Student: The target is an oligopeptide transport system protein from Eubacteriales.

Target sequence: MELLNINEVKKVYKLKNKEKLYAVDGVSLNIKKGKCVGLVGESGCGKSTLGKMILGIEDITDGSIVFKGKKVGDIKRKDLLRKELQMVFQDSLSAVNRRSTVLEIIGEPLSNFYKLSKEDTIKRVEELLEKVGMNRSDKNKFPHQFSGGQLQRICIARALALSPSLLVLDEPLSSLDISIQAQILNLLSDLKKDLDLTYILISHDLEAVYYLSDSIVVMYKGKIMEHIEDIKDFYEMKHPYTKRLLASSYQYRSKVDDVIEEVNNCESIDGCPYFNRCINARDICKENSPKLVEVSEGHKVACHYA

Starting minibinder: QDGLTDEEAFAQMWEEFREFFRDQIASGRLDIAAFHEAFQILVDYIVAESPAAKRRALRRMQRFMARHRRQ

Predicted complex (target, then binder):
Amino acid sequence: MELLNINEVKKVYKLKNKEKLYAVDGVSLNIKKGKCVGLVGESGCGKSTLGKMILGIEDITDGSIVFKGKKVGDIKRKDLLRKELQMVFQDSLSAVNRRSTVLEIIGEPLSNFYKLSKEDTIKRVEELLEKVGMNRSDKNKFPHQFSGGQLQRICIARALALSPSLLVLDEPLSSLDISIQAQILNLLSDLKKDLDLTYILISHDLEAVYYLSDSIVVMYKGKIMEHIEDIKDFYEMKHPYTKRLLASSYQYRSKVDDVIEEVNNCESIDGCPYFNRCINARDICKENSPKLVEVSEGHKVACHYA
Amino acid sequence: QDGLTDEEAFAQMWEEFREFFRDQIASGRLDIAAFHEAFQILVDYIVAESPAAKRRALRRMQRFMARHRRQ
């Protein structure tokens, strides 16, 4: 069952000097209920912009995003479908109000949407704390009394407060050490199963994406470069950009000189977006943008030589 | 594995490995260091530029699986 349909979506920003930035540039993707889609790429590739467009936080320039049969641009603020689309933002830990109790932090969505009684809010917050592996008594504490991992559990609880069906996780591990990352990954895995959640996991950490995701989408300069529908096929990934990302995850494996990359470095080229950085590039790559083509069942690659 | 390509042999062994970690997750006993090592071998296979390098990654995965089957 498809929960979310993304159809040739574009997001264009106007820059100084009348240039345009195609932050998302013709992305099509379908997300099935109960699955986790890992959305990976370097900073500035469009993955967070796409996540915000799914939530209706950013406007869509062209194309459409459809959630449960309704365009996200048509979902009004008070629509019941709005509560089903929730996000854990990249800056959640740094943006949490340090003068608020945990009760106020997790309860904020409930107050904004439902206007529940104080007693009903407390009951729901306590339930959410237990779901994320914390104690009911933690509701009265302030952010400074918690580790980064506990604060992340609190931010996840806040995102679950309205009982969503789709949760966008924007770099949910980026501020946490390795051992705590594993705990949060296990929590997210358990929550997905127990609550029948659908995830979009935005991350540059390919090991974490591999752990949690059922499918992977690799983005570069607003375009999908490679897509596997089933994580069992991860070992077959082959786009030169994908291999570069994998190699650079563990810096000792990269034999390529450091490349200082500017997000807009190749924006005027009609060819492959990765041309200037591709060691396998040939003349056709400079002149023709490769289409995203199925190279085997459930595996698409935007490379002339895939 | 007679009759299998290197690619098919890796796919079969990789599936066994994935089942092994799925079981660890279910039991609450995920070995983070083992998972990290396995992922590094997988990356070496994917990024390998030659058949010889892919075969080295395959042999490394074989030794890894042999070590962990006994535990």
């Amino acid at each position: 069952m498809e929960l979310l349909n993304i159809n040739e979506v574009k997001k264009v920003y106007k820059l100084k000097n009348k240039e345009k930035l195609y932050a998302v540039d013709g992305v099509s993707l379908n997300i099935k209920k109960g699955k986790c889609v890992g959305l990976v790429g370097e900073s500035g590739c469009g993955k967070s912009t796409l996540g915000k467009m799914i939530l209706g936080i950013e406007d869509i320039t062209d194309g459409s995003i459809v959630f449960k049969g309704k365009k996200v641009g048509d979902i009004k603020r008070k629509d019941l479908l709005r509560k089903e689309l929730q996000m854990v933002f990249q800056d959640s830990l740094s943006a949490v109000n340090r003068r608020s109790t945990v009760l106020e932090i997790i309860g904020e969505p409930l107050s904004n949407f439902y206007k529940l009684s104080k007693e009903d809010t407390i009951k729901r917050v306590e339930e959410l704390l237990e779901k994320v592996g914390m104690n009911r008594s933690d509701k009265n504490k302030f952010p400074h009394q918690f580790s980064g991992g506990q604060l992340q559990r609190i931010c996840i609880a806040r995102a679950l407060a309205l009982s969503p069906s789709l949760l966008v996780l924007d770099e949910p591990l980026s501020s946490l050490d390795i051992s705590i990352q594993a705990q949060i990954l296990n929590l997210l895995s358990d929550l997905k199963k127990d609550l029948d959640l659908t995830y979009i996991l935005i991350s540059h950490d390919l090991e974490a994406v591999y752990y949690l995701s059922d499918s992977i989408v690799v983005m570069y300069k607003g375009k999908i470069m490679e897509h596997i529908e089933d994580i069992k096929d991860f070992y077959e990934m082959k786009h030169p950009y994908t291999k570069r990302l994998l190699a650079s995850s563990y810096q000792y494996r990269s034999k390529v000189d450091d490349v200082i990359e500017e997000v807009n470095n190749c924006e005027s080229i009609d060819g492959c977006p990765y041309f200037n950085r591709c060691i396998n590039a040939r003349d056709i790559c400079k002149e023709n943008s490769p289409k995203l083509v199925e190279v085997s069942e459930g595996h698409k690659v935007a490379c002339h030589y895939a | 594995q007679d009759g299998l390509t290197d690619e098919e042999a890796f796919a079969q062994m990789w599936e066994e490995f994935r089942e092994f970690f799925r079981d660890q997750i279910a039991s609450g006993r995920l070995d983070i260091a083992a998972f990290h090592e396995a992922f590094q071998i997988l990356v070496d296979y994917i990024v390998a530029e030659s058949p010889a390098a892919k075969r080295r990654a395959l042999r490394r995965m074989q030794r890894f699986m042999a070590r962990h089957r006994r535990q």

Tutor: All structures and binding outcomes here are computed predictions, not measurements.

Student: What does the swap D44N do to the starting binder?

Tutor: It is predicted to leave binding about the same. D44, in the binder's second helix, has no steady partner, whereas N44 hydrogen-bonds to the target's Y250. That bond apparently adds little, so the starting design remains our template, the best so far.

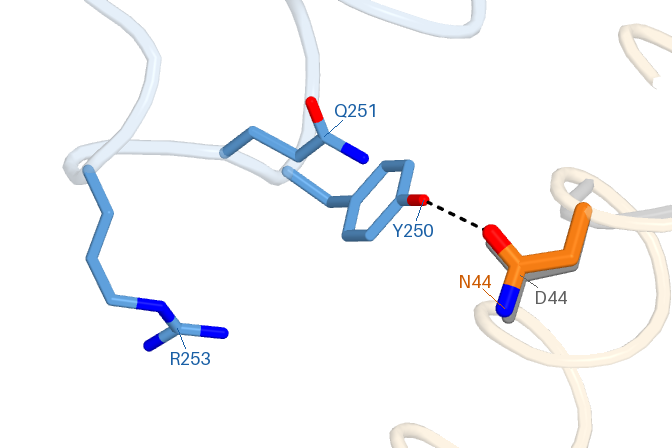
D44N beside target Y250, Q251 and R253, with the old side chain gray, the new one orange and target residues blue. Throughout, dashed lines are the polar contacts of just the one model drawn; only those that persist from model to model count as bonds in the text.

Student: What about L30Y together with V43M?

Tutor: This step is predicted to impair binding severely. In the template, loop residue L30 rests against target Y211, and V43 in the second helix meets target L246. The variant cannot be placed reliably, so contacts cannot explain the loss or single out either swap. Both are dropped.

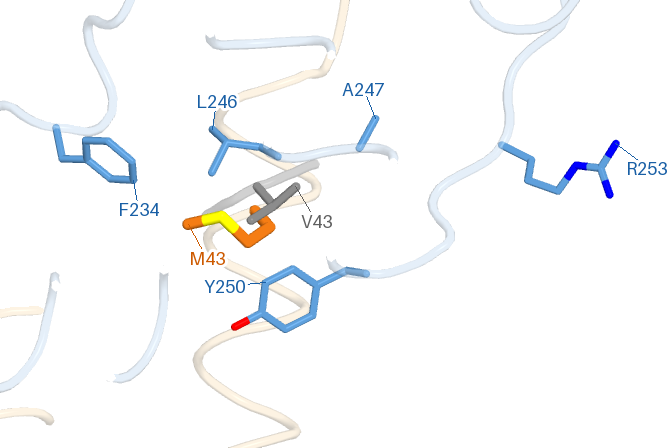
V43M with target F234, L246, A247 and Y250.

Student: And R18Q, in the first helix?

Tutor: It is predicted to improve binding. Arginine lies against target K232; glutamine keeps that contact and adds a hydrogen bond to its backbone, although binder A11 loses touch with target Y235. The bond may help, as may removing a positive charge beside a lysine. Q18 joins the template.

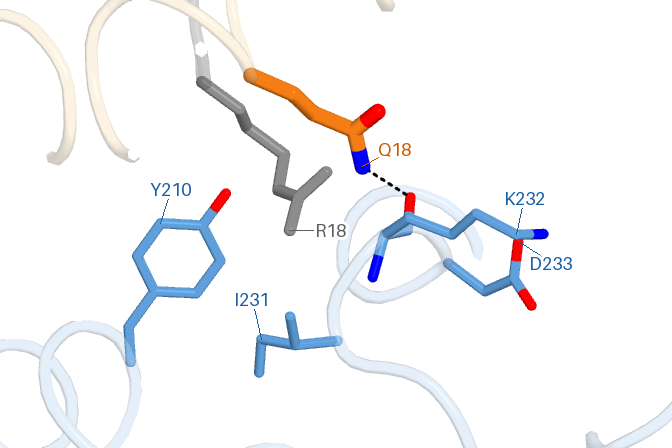
R18Q with target Y210, I231, K232 and D233.

Student: How does Q40E fare?

Tutor: Predicted binding is essentially unchanged. Glutamine and glutamate are similar in shape, and either one leans on target Y250 from the second helix. The site seems to tolerate a negative charge without benefiting from it. The template keeps Q40.

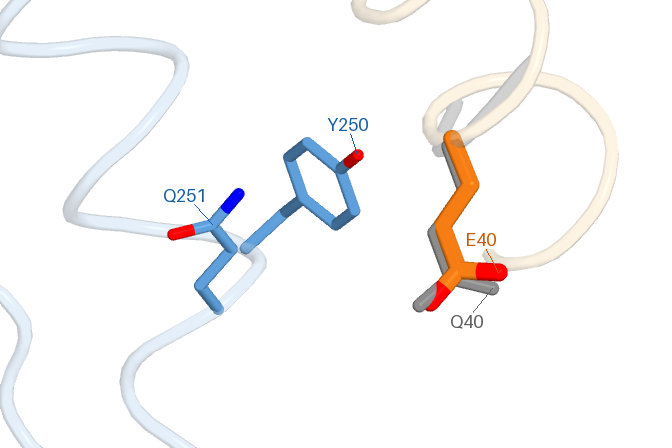
Q40E beside target Y250 and Q251.

Student: What happens next door, with F39H?

Tutor: That is predicted to diminish binding sharply. F39 nestles among the target's L206, E207, Y210, F234 and Y250. Histidine retains only E207 and Y210, and binder L42 also loses its contact with target Y210. A smaller, more polar ring probably suits this largely hydrophobic pocket poorly. F39 stays.

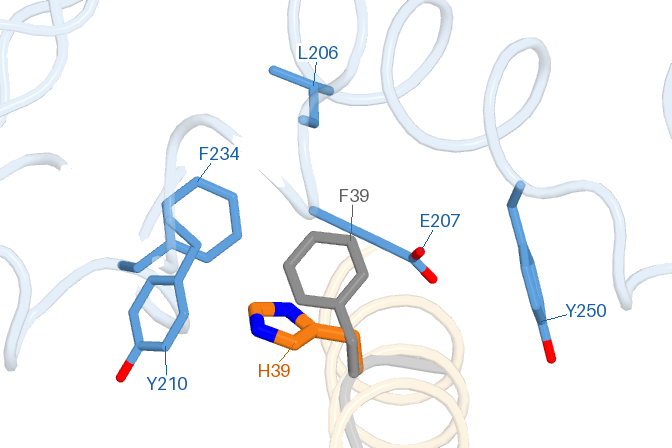
F39H among target L206, E207, Y210, F234 and Y250.

Student: Suppose Q40Y and V43W come together?

Tutor: The pair is predicted to impair binding greatly. In the template's second helix, both residues touch target Y250, and V43 also meets target L246. No dependable bound arrangement emerges for the variant. Crowding is plausible, since both steps that enlarge V43 fare badly, but neither changes it alone. The template is unchanged.

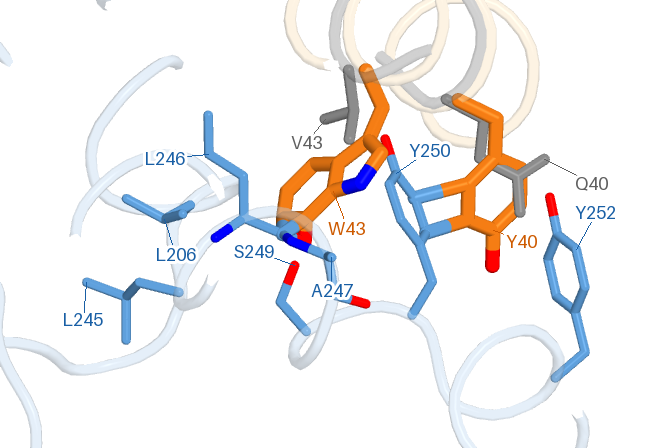
Q40Y and V43W with target L206, L246, A247, Y250 and Y252.

Student: Back in the first helix, what does Q18H do?

Tutor: It is predicted to boost binding. Histidine still lies against target K232 but trades the backbone hydrogen bond for one to target Y210. Binder W14 and R22 also gain hydrogen bonds to that tyrosine, R22 to its backbone, and binder A11 regains target Y235. The compact polar ring may seat this helix better than arginine or glutamine does. H18 is carried forward.

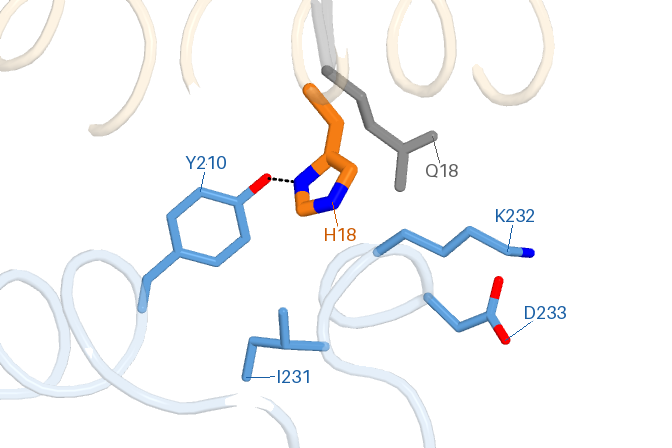
Q18H with target Y210, I231, K232 and D233.

Student: How about F35G with H36S, in the second helix?

Tutor: Together they are predicted to diminish binding. F35 covers target E207, Y210 and Y211, while glycine only grazes E207 and Y211. Serine preserves the hydrogen bond that H36 makes to target E207, but binder W14 and R22 lose theirs to target Y210. Losing the phenyl ring could matter, as could glycine's tendency to loosen helices, though the swaps' effects cannot be separated. Neither is kept.

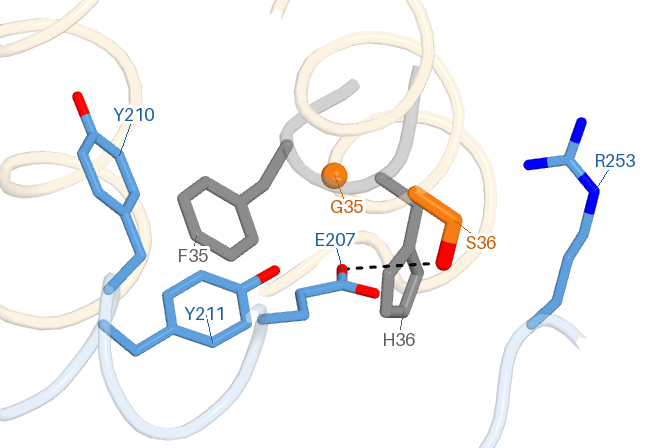
F35G and H36S with target E207, Y210 and Y211.

Student: Farther along that helix, what comes of I46Q?

Tutor: The swap is predicted to impair binding. Like isoleucine, glutamine touches target F234, Y235 and L246, and it even adds hydrogen bonds to the backbone of F234 and Y235. However, binder W14 loses its bond to target Y210, and binder V47 parts from target K243. The new bonds may not repay the cost of stripping water from an amide in a hydrophobic patch. I46 remains.

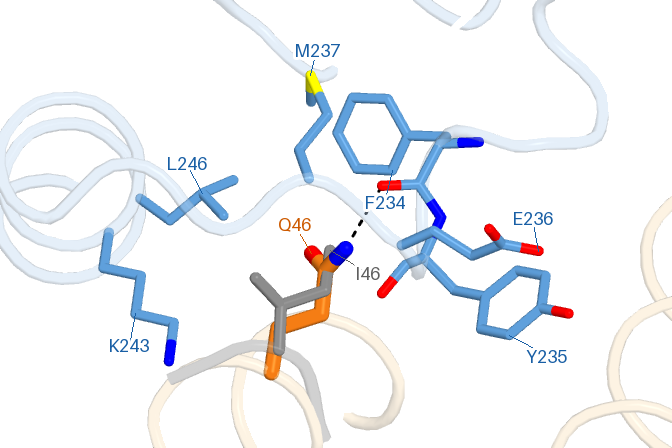
I46Q with target F234, Y235, K243 and L246.

Student: And I46W combined with V47R?

Tutor: This step is predicted to diminish binding drastically. Tryptophan has the same target neighbors as isoleucine, while position 47 exchanges its contact with target K243 for a salt bridge to target D257. New contacts appear elsewhere, but binder F10 leaves target Y235 and binder W14 loses its bond to target Y210. The bulkier pair may shift the binder, though neither swap can be blamed alone. Both are discarded.

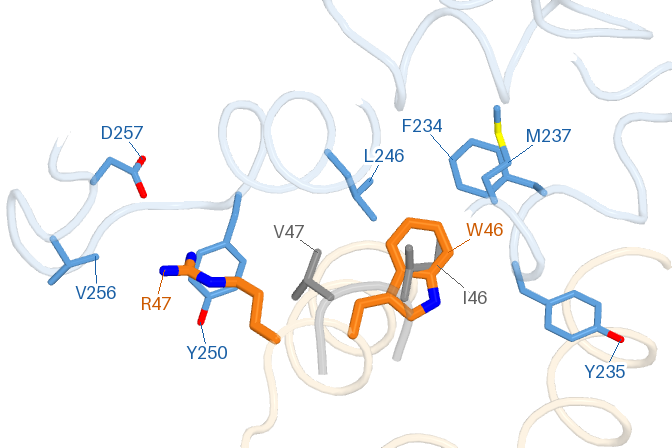
I46W and V47R with target F234, Y235, L246 and D257.

Student: What does F39S do?

Tutor: Serine is predicted to impair binding. Of the pocket that phenylalanine fills, it reaches only target E207, and binder W14 switches its hydrogen bond from target Y210 to the backbone of target K232. As with histidine, lost hydrophobic packing is the likely cost, though the contacts do not explain why histidine's setback is larger. The template retains F39.

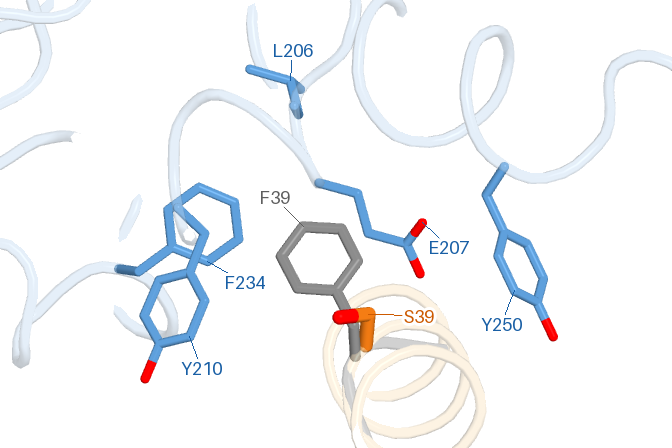
F39S among target L206, E207, Y210, F234 and Y250.

Student: What about L30F in the loop, plus V47L in the second helix?

Tutor: They are predicted to improve binding. F30 keeps leucine's contact with target Y211, while L47 holds on to target K243 and also reaches A247 and Y252. Elsewhere, binder E15 and Y45 engage target Y235, and binder I46 meets target K243. Somewhat larger nonpolar side chains may fill these sites better, although this step cannot apportion the credit. Both enter the template.

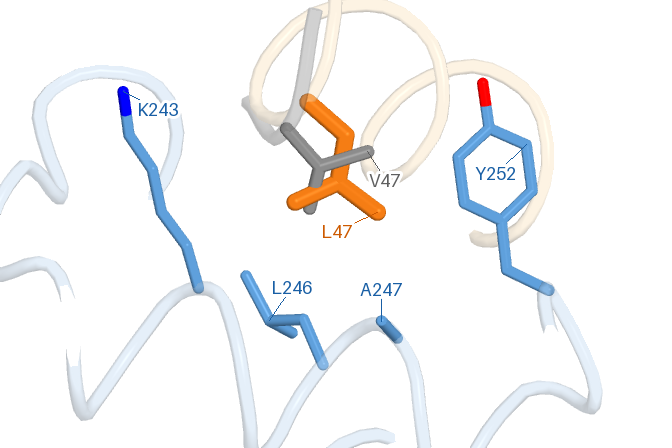
V47L with target K243, L246, A247 and Y252.

Student: What if F30L restores the leucine, with L47 still in place?

Tutor: The reversal is predicted to diminish binding. Either residue touches target Y211, but with leucine, binder E15 loses its hydrogen bond to target Y235 and binder H18 no longer presses against target Y210. This isolates a contribution from F30, perhaps because an aromatic ring fits the target's Y211 better. F30 stays.

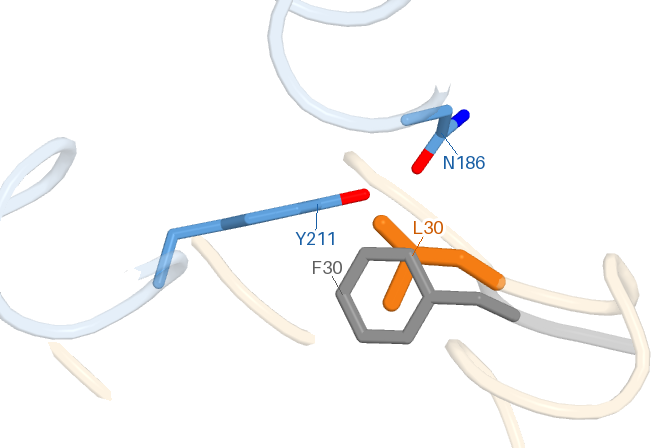
F30L beside target N186 and Y211.

Student: And I25L with M65N?

Tutor: They are predicted to make little difference to binding. In the first helix, leucine meets target Y211 just as isoleucine does, suggesting that either shape serves. Position 65, in the third helix, has no stable target contact before or after. The template stands.

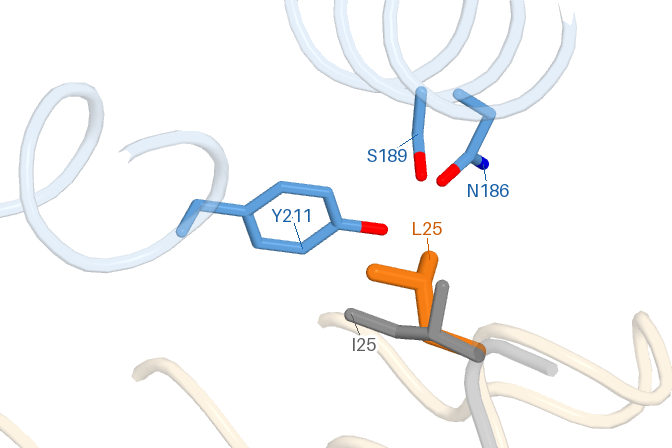
I25L with target N186, S189 and Y211.

Student: Which design comes out best overall?

Tutor: The one carrying R18H, L30F and V47L, which together are predicted to boost binding greatly over the start, with a confidently modelled interface.

Final sequence: QDGLTDEEAFAQMWEEFHEFFRDQIASGRFDIAAFHEAFQILVDYILAESPAAKRRALRRMQRFMARHRRQ

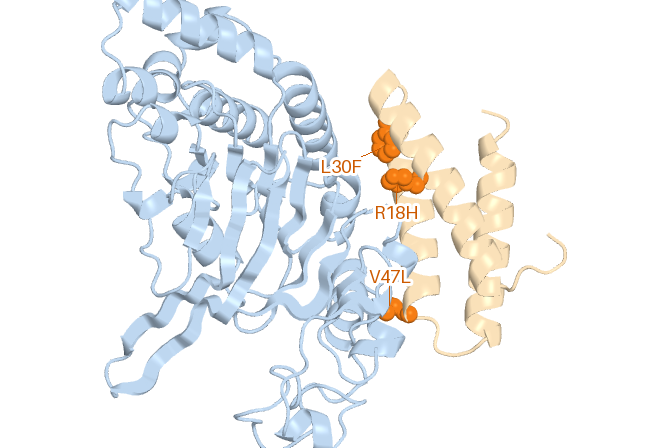
The final complex, with the target pale blue, the binder pale orange and the side chains from R18H, L30F and V47L as orange spheres.

Student: So what does this target want from a binder?

Tutor: The predictions favor a hydrophobic core edged with hydrogen bonds. On the binder, that means phenylalanine at 39 for the pocket around target L206, Y210 and F234, with F30 and F35 against target Y211. Aliphatic side chains suit binder positions 43, 46 and 47, along target F234, K243 and L246. At binder position 18, histidine bonding to target Y210 does better than glutamine, which does better than arginine.

They disfavor polar replacements at 39 or 46, trimming 35 and 36 together, and the bulky combinations tried at 30 and 43, 40 and 43, or 46 and 47. Conservative swaps at 25, 40 and 44 appear tolerated. An extra hydrogen bond or salt bridge is not enough to improve predicted binding unless the rest of the interface also fits.